# A minibinder against an IPExxxVDY family protein from Mesonia

## The starting interface

The starting design is a helical minibinder of 65 residues that lays its first helix against a helix and nearby loops of the target, an IPExxxVDY family protein from Mesonia. All structures and changes in binding described here come from computation, not from experiment.

Target sequence: MANKLMLDSFIEEDFDLIAIHCSLEAYHLSFLLNKNLNFRLKRELLDVDFAYKKGTAYYQLFSYCDDYQQCTYYLVENKHSIKASNLYSEGSLFKSEDTYSTQLIPEYKKVDYFLKIENEGLPANTKELIAELQKITSIITAYKVDFDTLKSVENLTFN

Starting binder: SEELEEIKELVEFYYDNRPDPEKVKTDEDFVRYVAKRLVPHVSYDYEELREVVRKFLKEVIEAQQ

Structure prediction before any mutation:
């Protein structure tokens, strides 16, 4: 049982990872990727959720599977803001609205999105994809992430 | 115009991808949700954009029936 789960983890290390800096919200970025790169991203029914001390963060996840190339693309938010419960006191100018910033991959706290490419067949051409991403005006920058720099890589396991 | 065509495509994308169902329960909730997120990126003000989004939402719903 444990060995089978470890082997499944090793299989998922056969992916490419691209960091994207973009101030657009996830729906808008996903739309632009579909339009400009001929992707077919659709929002996953379930967000990626993680429990933190101050609450649960929900990172939006978009994906599609290209059966022809036998690869699956995932676009996931890296940033979330947890709003703590409000303390209300009538007549007060201060509300206790605390906002707690979280990241799916904390070692890359400034990254807005990750694009994960799982290849089961033909290798992905990440250099050409990054060049195409960088042509999209609203994308500030995009670059390949070396998985050796990730301590939180298991947070990018989407089923 | 090119801008209006892109807004229509965005409205369709939001509609097909069911934004936050706990906050977006009615058509008017959808209109406010989408307009608030698009207004920084378009030439319309919020009031104008809500009318544009409302029109396109009706068209998207009718096209999928």

Along binder helix 1, Glu6, Glu9, Leu10 and Phe13 gather around target Phe31. Glu9 also forms a salt bridge with target Lys35, Leu10 meets target His28, and Phe13 reaches target Tyr27, Ser30 and Phe62. Tyr14 hydrogen-bonds to target Glu25, and Asn17 to target Tyr27 and Arg43. Arg37 in helix 2 rests against target Glu25, and His41, in the following loop, against target Leu24 and His28.

Each trial edits the incumbent, the best design so far. Residues belong to the binder unless marked as the target's.

## The loop after helix 1 and the supporting helices

Trial 1, Arg18→His + Pro19→Val, is predicted to be tolerated, leaving binding about the same. His18, like the arginine, only grazes target Tyr27 and Arg43, while Val19 settles closer against that tyrosine. Tyr14 gains contact with target His28 and Tyr33 a hydrogen bond to target Glu25, but Asn17 loses its backbone hydrogen bond to target Tyr27. These changes may offset each other, and the starting design stays.

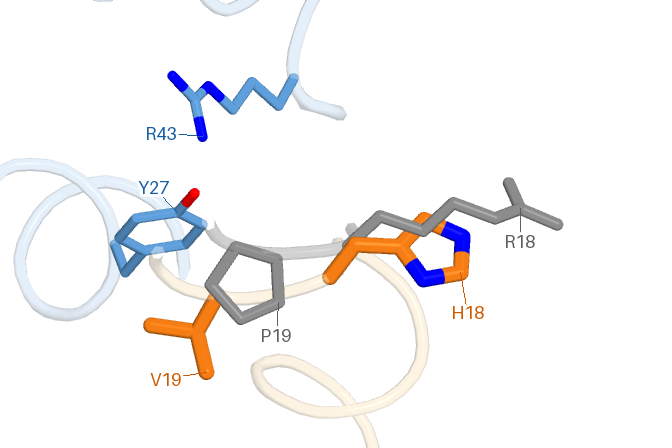
Arg18→His + Pro19→Val near target Tyr27 and Arg43, with old side chains in gray, new ones in orange and target residues in blue. These views use one predicted model apiece and draw its polar contacts as dashes; the description keeps to bonds found in a majority of the models.

In trial 2, Arg32→Glu + Leu49→Phe is predicted to strengthen binding. Neither position, in helices 2 and 3 respectively, keeps a steady contact with the target before or after, but Leu38 now rests against target His28. A shift in how the helices sit together is plausible, though the effect cannot be assigned to either edit. Both are carried forward.

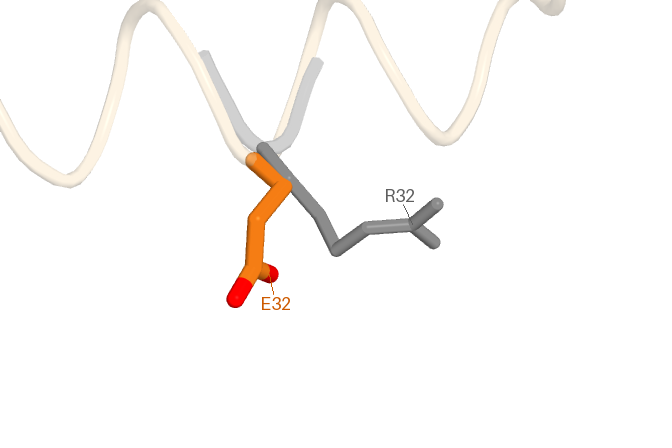
Arg32→Glu, with no target residue near enough to show.

## Contacts around target Tyr27, His28 and Phe31

Trial 3 makes Leu10→Phe + Tyr33→Glu, which is predicted to weaken binding greatly. Phe10 still meets target His28 and Phe31, while Glu33 gives up a marginal contact with target Tyr27. Glu6 gains contact with target Lys35, but Tyr14 loses its hydrogen bond and packing with target Glu25. The bulkier ring may displace Tyr14, or the new carboxylate may repel that glutamate. Neither edit is kept.

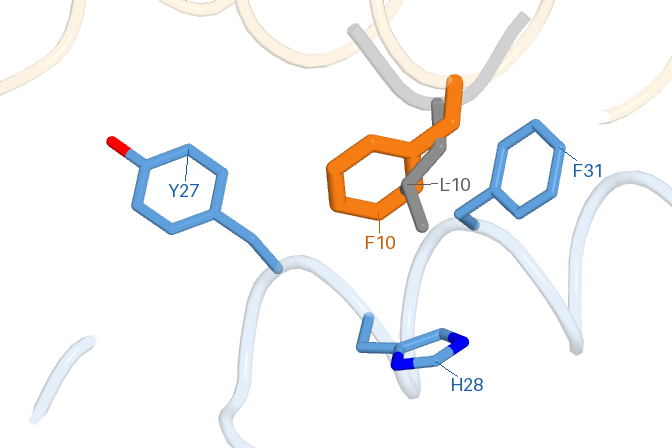
Leu10→Phe beside target Tyr27, His28 and Phe31.

Asn17→Val, in trial 4, is predicted to be severely damaging. Asn17 lies against target Tyr27 and Arg43, bonding to the former through its own backbone and to the latter's backbone through its side chain. The variant cannot be placed reliably on the target. Valine has no amide to make the second bond, and its branched shape may also suit the end of the helix poorly.

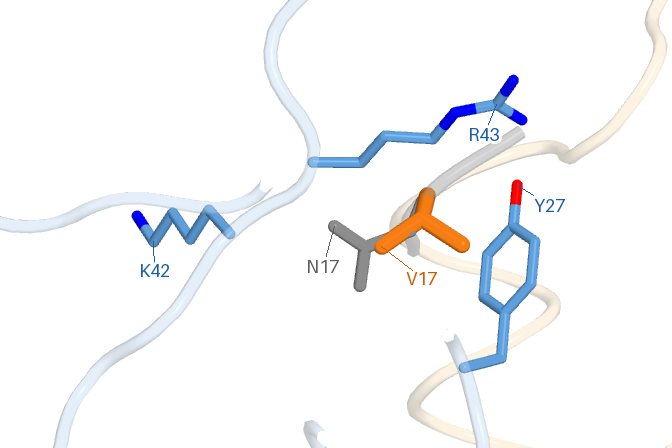
Asn17→Val laid onto the incumbent's pose, with target Tyr27, Lys42 and Arg43.

In trial 5, Leu38→Asn is predicted to weaken binding sharply. This helix 2 position exchanges packing against target His28 for a hydrogen bond to it. The bond probably fails to repay the loss of nonpolar contact and the cost of taking an amide out of water.

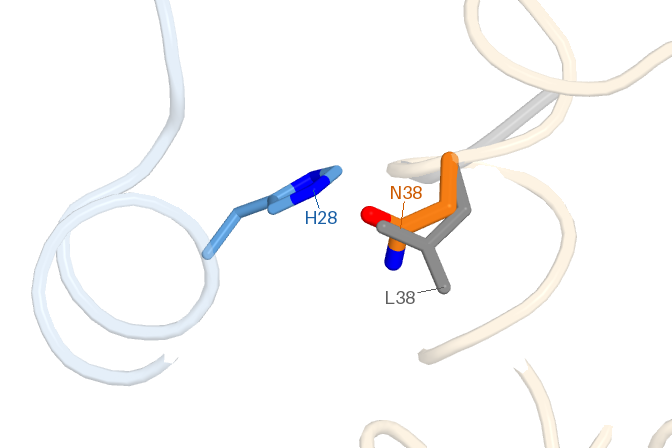
Leu38→Asn next to target His28.

Trial 6 combines Leu10→Gln + Phe13→Tyr and is predicted to be highly damaging. The original side chains form a nonpolar patch over target Phe31 and its neighbours, and no dependable bound arrangement emerges for the variant. Both edits add polar groups to that patch, so either could be responsible.

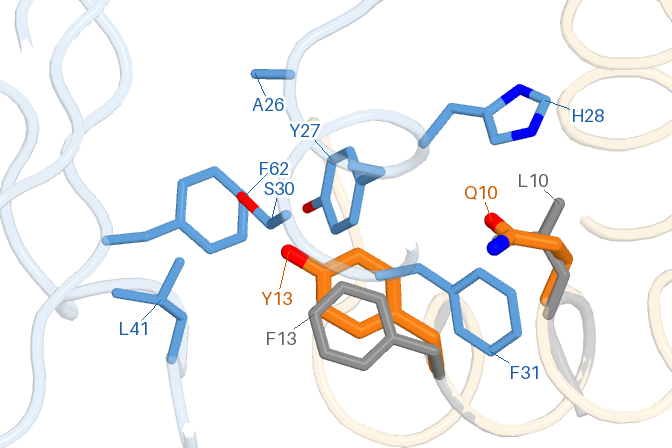
Leu10→Gln + Phe13→Tyr overlaid on the incumbent's pose, near target Tyr27, His28, Phe31 and Phe62.

Leu10→Tyr, alone in trial 7, is predicted to weaken binding substantially. Tyr10 retains contact with target His28 and Phe31 and even adds a hydrogen bond to target Glu25, so the contacts do not explain the loss. Together with trial 3, this suggests that an aromatic ring fits here less well than leucine.

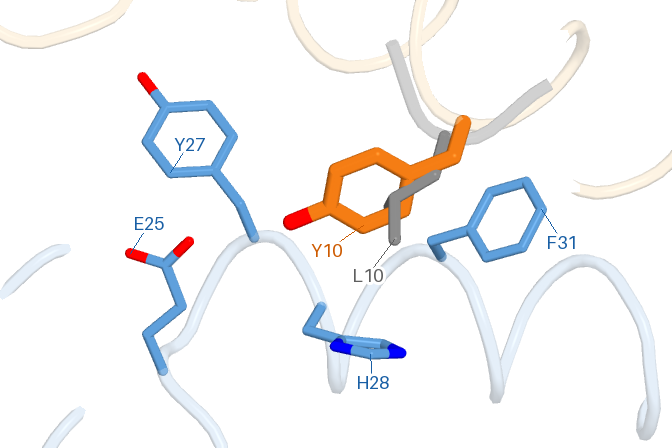
Leu10→Tyr among target Glu25, Tyr27, His28 and Phe31.

For trial 8, Glu9→Ile + Phe13→His, the prediction is much weaker binding. The variant has no well-defined position on the target. Isoleucine cannot replace the salt bridge to target Lys35, and histidine offers the target's aromatic rings a smaller, more polar partner than phenylalanine. The two effects cannot be separated.

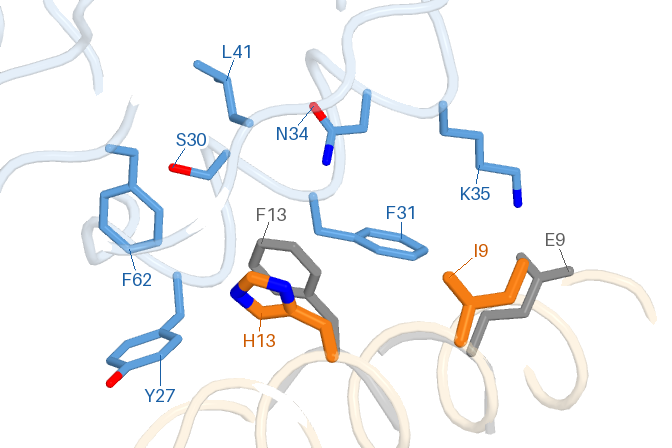
Glu9→Ile + Phe13→His laid onto the incumbent's pose, near target Tyr27, Phe31, Lys35 and Phe62.

Trial 9, Tyr14→Phe, is predicted to be very damaging. Tyr14 lies against target Glu25 and Tyr27 and hydrogen-bonds to the glutamate, whereas the variant's placement is uncertain. Since the edit removes only the hydroxyl, that bond is probably an important anchor.

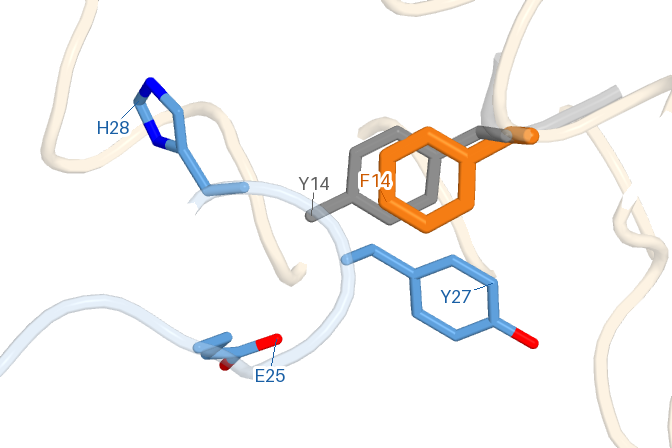
Tyr14→Phe beside target Glu25, Tyr27 and His28.

In trial 10, Phe13→Arg + Asn17→Asp is predicted to weaken binding drastically. No reliable complex results. Arginine brings charge into the largely aromatic site of Phe13, while aspartate cannot donate a hydrogen bond as the Asn17 amide may do to the backbone of target Arg43. The trial 2 design remains the incumbent.

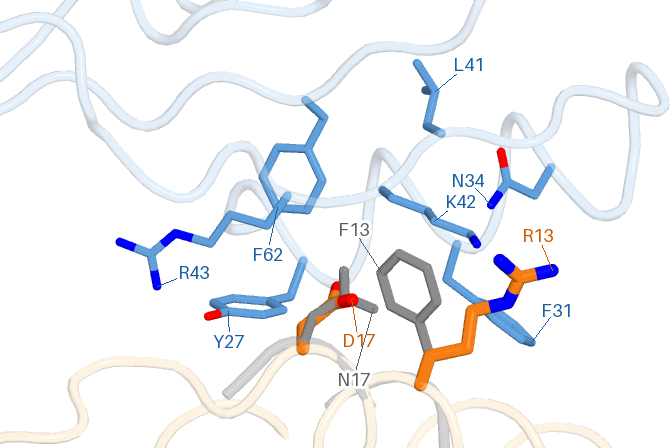
Phe13→Arg + Asn17→Asp overlaid on the incumbent's pose, near target Tyr27, Phe31, Arg43 and Phe62.

## The loop beside target Arg43

Trial 11, Pro19→Val, is predicted to be advantageous. Both the incumbent's proline and the new valine lean on target Tyr27. The differences lie next door, where the Arg18 backbone gains a hydrogen bond to target Arg43 and the Asn17 backbone loses its bond to target Tyr27. Removing the proline ring may let the loop settle more favorably. Val19, which brought no net gain alongside His18 in the starting design, is carried forward.

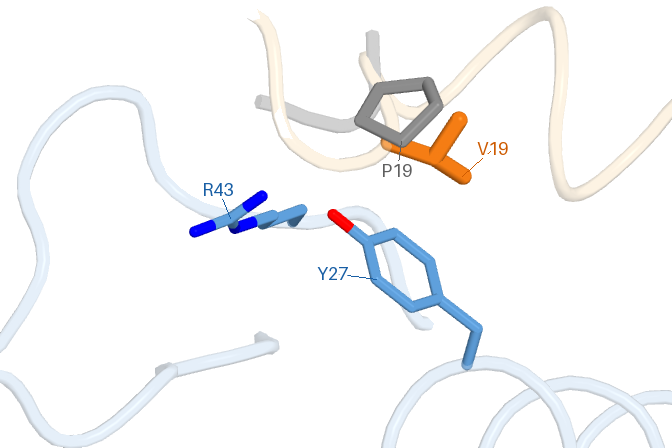
Pro19→Val near target Tyr27 and Arg43.

Arg18→His + Tyr33→Lys, in trial 12, is predicted to strengthen binding. In the incumbent, Arg18 hydrogen-bonds with target Tyr27, Arg43 and Glu44 and touches target Leu45, but it also holds a positive charge close to target Arg43. His18 keeps only the backbone bond to target Tyr27, and Asn17 regains its own. Lys33 loses the tyrosine's faint contacts with target Glu25 and Tyr27. Relief of charge repulsion may outweigh the lost contacts, although neither edit is tested alone. Both join the incumbent.

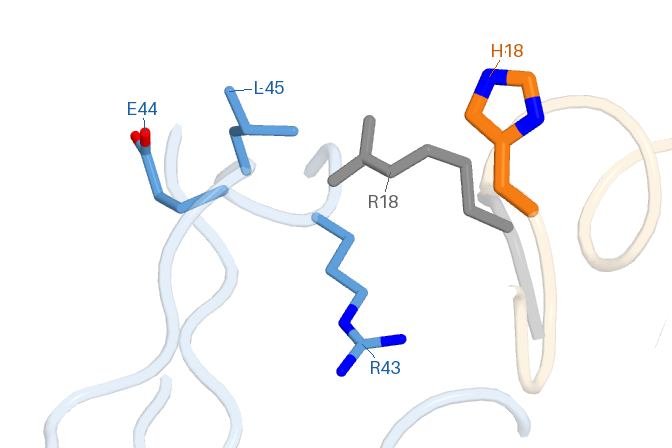
Arg18→His beside target Arg43, Glu44 and Leu45.

## Helix 1 along the target helix

Trial 13 makes Leu10→Phe + Tyr14→Arg and is predicted to be severely damaging. Tyr14 by now fits against target Glu25, Tyr27 and His28, hydrogen-bonding to the glutamate and to the histidine's backbone. Arginine could in principle pair with that glutamate, yet the variant finds no convincing fit. Losing the tyrosine and crowding position 10 may both contribute.

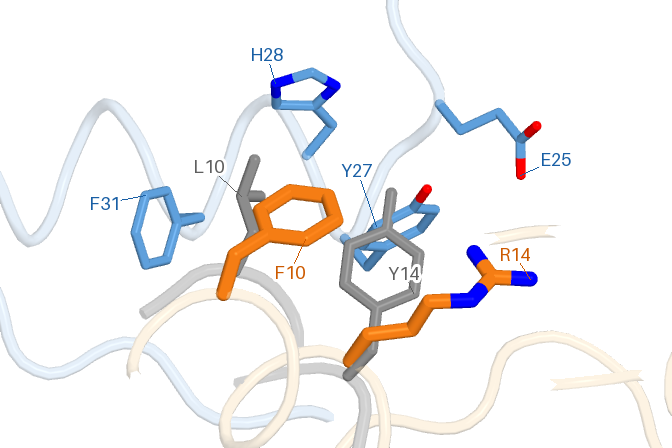
Leu10→Phe + Tyr14→Arg with target Glu25, Tyr27, His28 and Phe31.

In trial 14, Tyr14→Lys is predicted to weaken binding greatly. The bound arrangement becomes uncertain, so a flexible positive side chain near target Glu25 appears to be a poor substitute for a hydroxyl held in place by a packed ring.

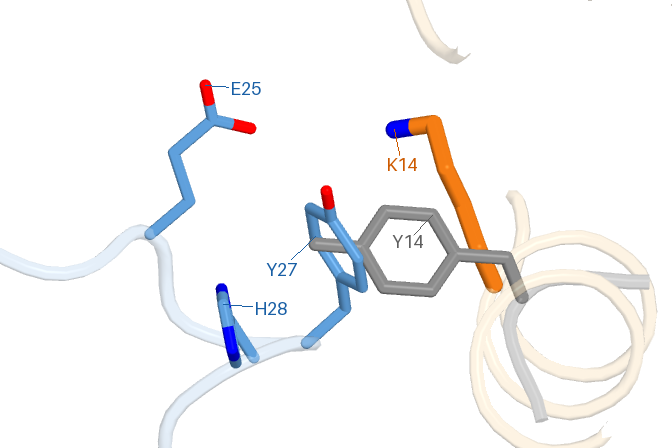
Tyr14→Lys near target Glu25, Tyr27 and His28.

Glu6→Gln + Tyr14→Phe, in trial 15, is predicted to be highly damaging. The edits remove a charge beside target Phe31 and the hydroxyl facing target Glu25, leaving no trustworthy placement. Tyr14→Phe already caused a large predicted loss alone, so little can be inferred about Gln6.

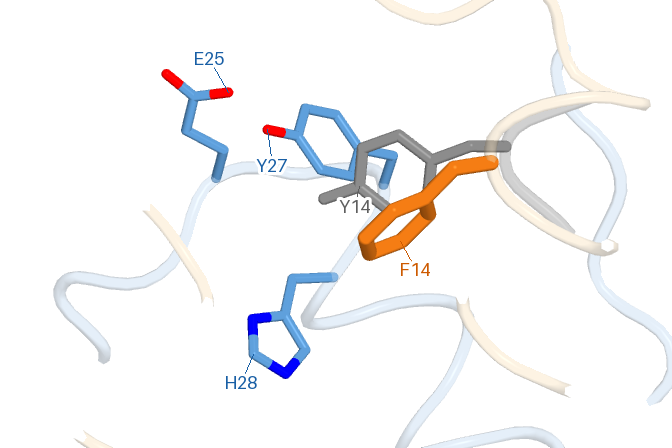
Tyr14→Phe with target Glu25, Tyr27 and His28.

With trial 16, Leu10→Ala + Phe13→Leu, binding is predicted to weaken steeply. Both positions stay nonpolar but shrink, and the variant cannot be positioned with confidence. Covering target His28, Phe31 and Phe62 seems to depend on size and shape as well as hydrophobicity.

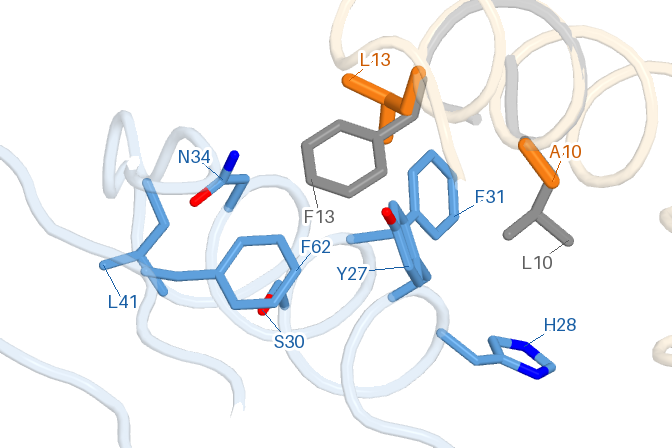
Leu10→Ala + Phe13→Leu laid onto the incumbent's pose, near target Tyr27, His28, Phe31 and Phe62.

Trial 17, Glu9→Tyr + Phe13→Asn, is predicted to be very damaging. It removes the charged partner of target Lys35 and puts a small amide among the target's aromatic rings, and no clear binding mode remains. A new ring at position 9 apparently cannot make up for these losses.

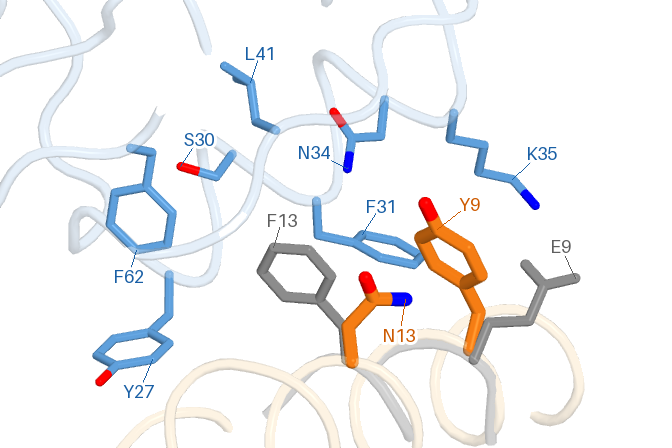
Glu9→Tyr + Phe13→Asn overlaid on the incumbent's pose, near target Tyr27, Phe31, Lys35 and Phe62.

In trial 18, Glu6→Ala is predicted to weaken binding sharply. Glu6 lies against target Phe31, perhaps through methylene groups that reach farther than alanine can, and the variant has no reliable placement. That modest contact does not fully explain so large a loss. The incumbent is unchanged.

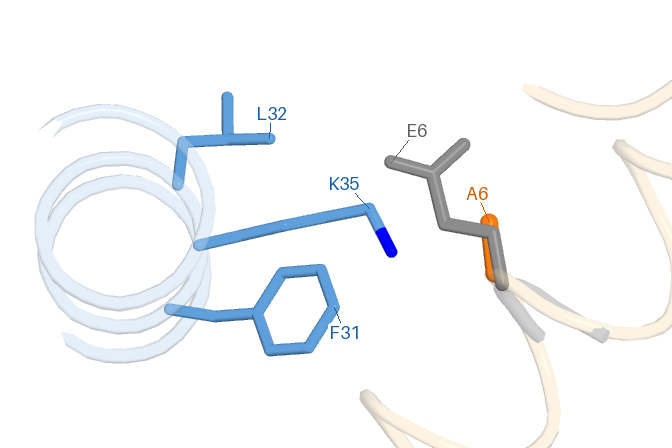
Glu6→Ala laid onto the incumbent's pose, with target Phe31, Leu32 and Lys35.

## The whole interface

The best design is that of trial 12, carrying Arg18→His + Pro19→Val + Arg32→Glu + Tyr33→Lys + Leu49→Phe. It is predicted to bind far more strongly than the starting design, and its interface is modelled with confidence.

Final binder: SEELEEIKELVEFYYDNHVDPEKVKTDEDFVEKVAKRLVPHVSYDYEEFREVVRKFLKEVIEAQQ

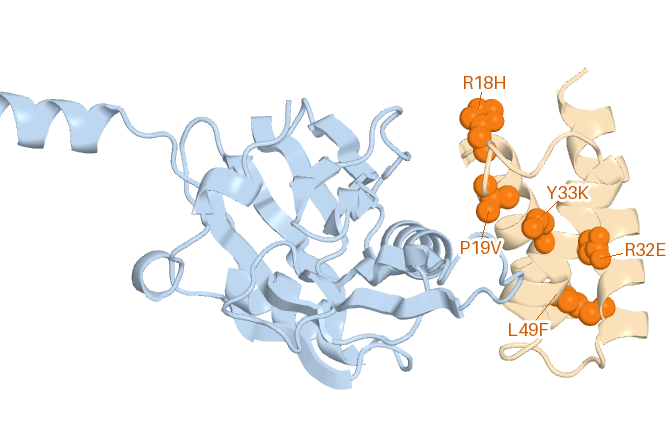
The final complex, with the target in pale blue, the binder in pale orange and side chains that differ from the start as orange spheres.

The predictions favor a binder that covers target Tyr27, His28 and Phe31 with closely fitted nonpolar side chains: leucine at positions 10 and 38, and phenylalanine at 13. Around these they favor a tyrosine at 14 for target Glu25, an asparagine at 17 for the backbone of target Arg43, and glutamates at 6 and 9 beside target Phe31 and Lys35. The case for Glu9 and Phe13 rests on paired edits only, and Arg37 and His41 contact the target but are untested.

The predicted gains come from outside helix 1, through valine at 19 and through paired edits in the loop and supporting helices, one of which removes a positive charge beside target Arg43. The predictions argue against aromatic rings at 10, smaller or more polar residues in the nonpolar patch, trimming Glu6 to alanine, and giving up the Tyr14 hydroxyl or the Asn17 amide.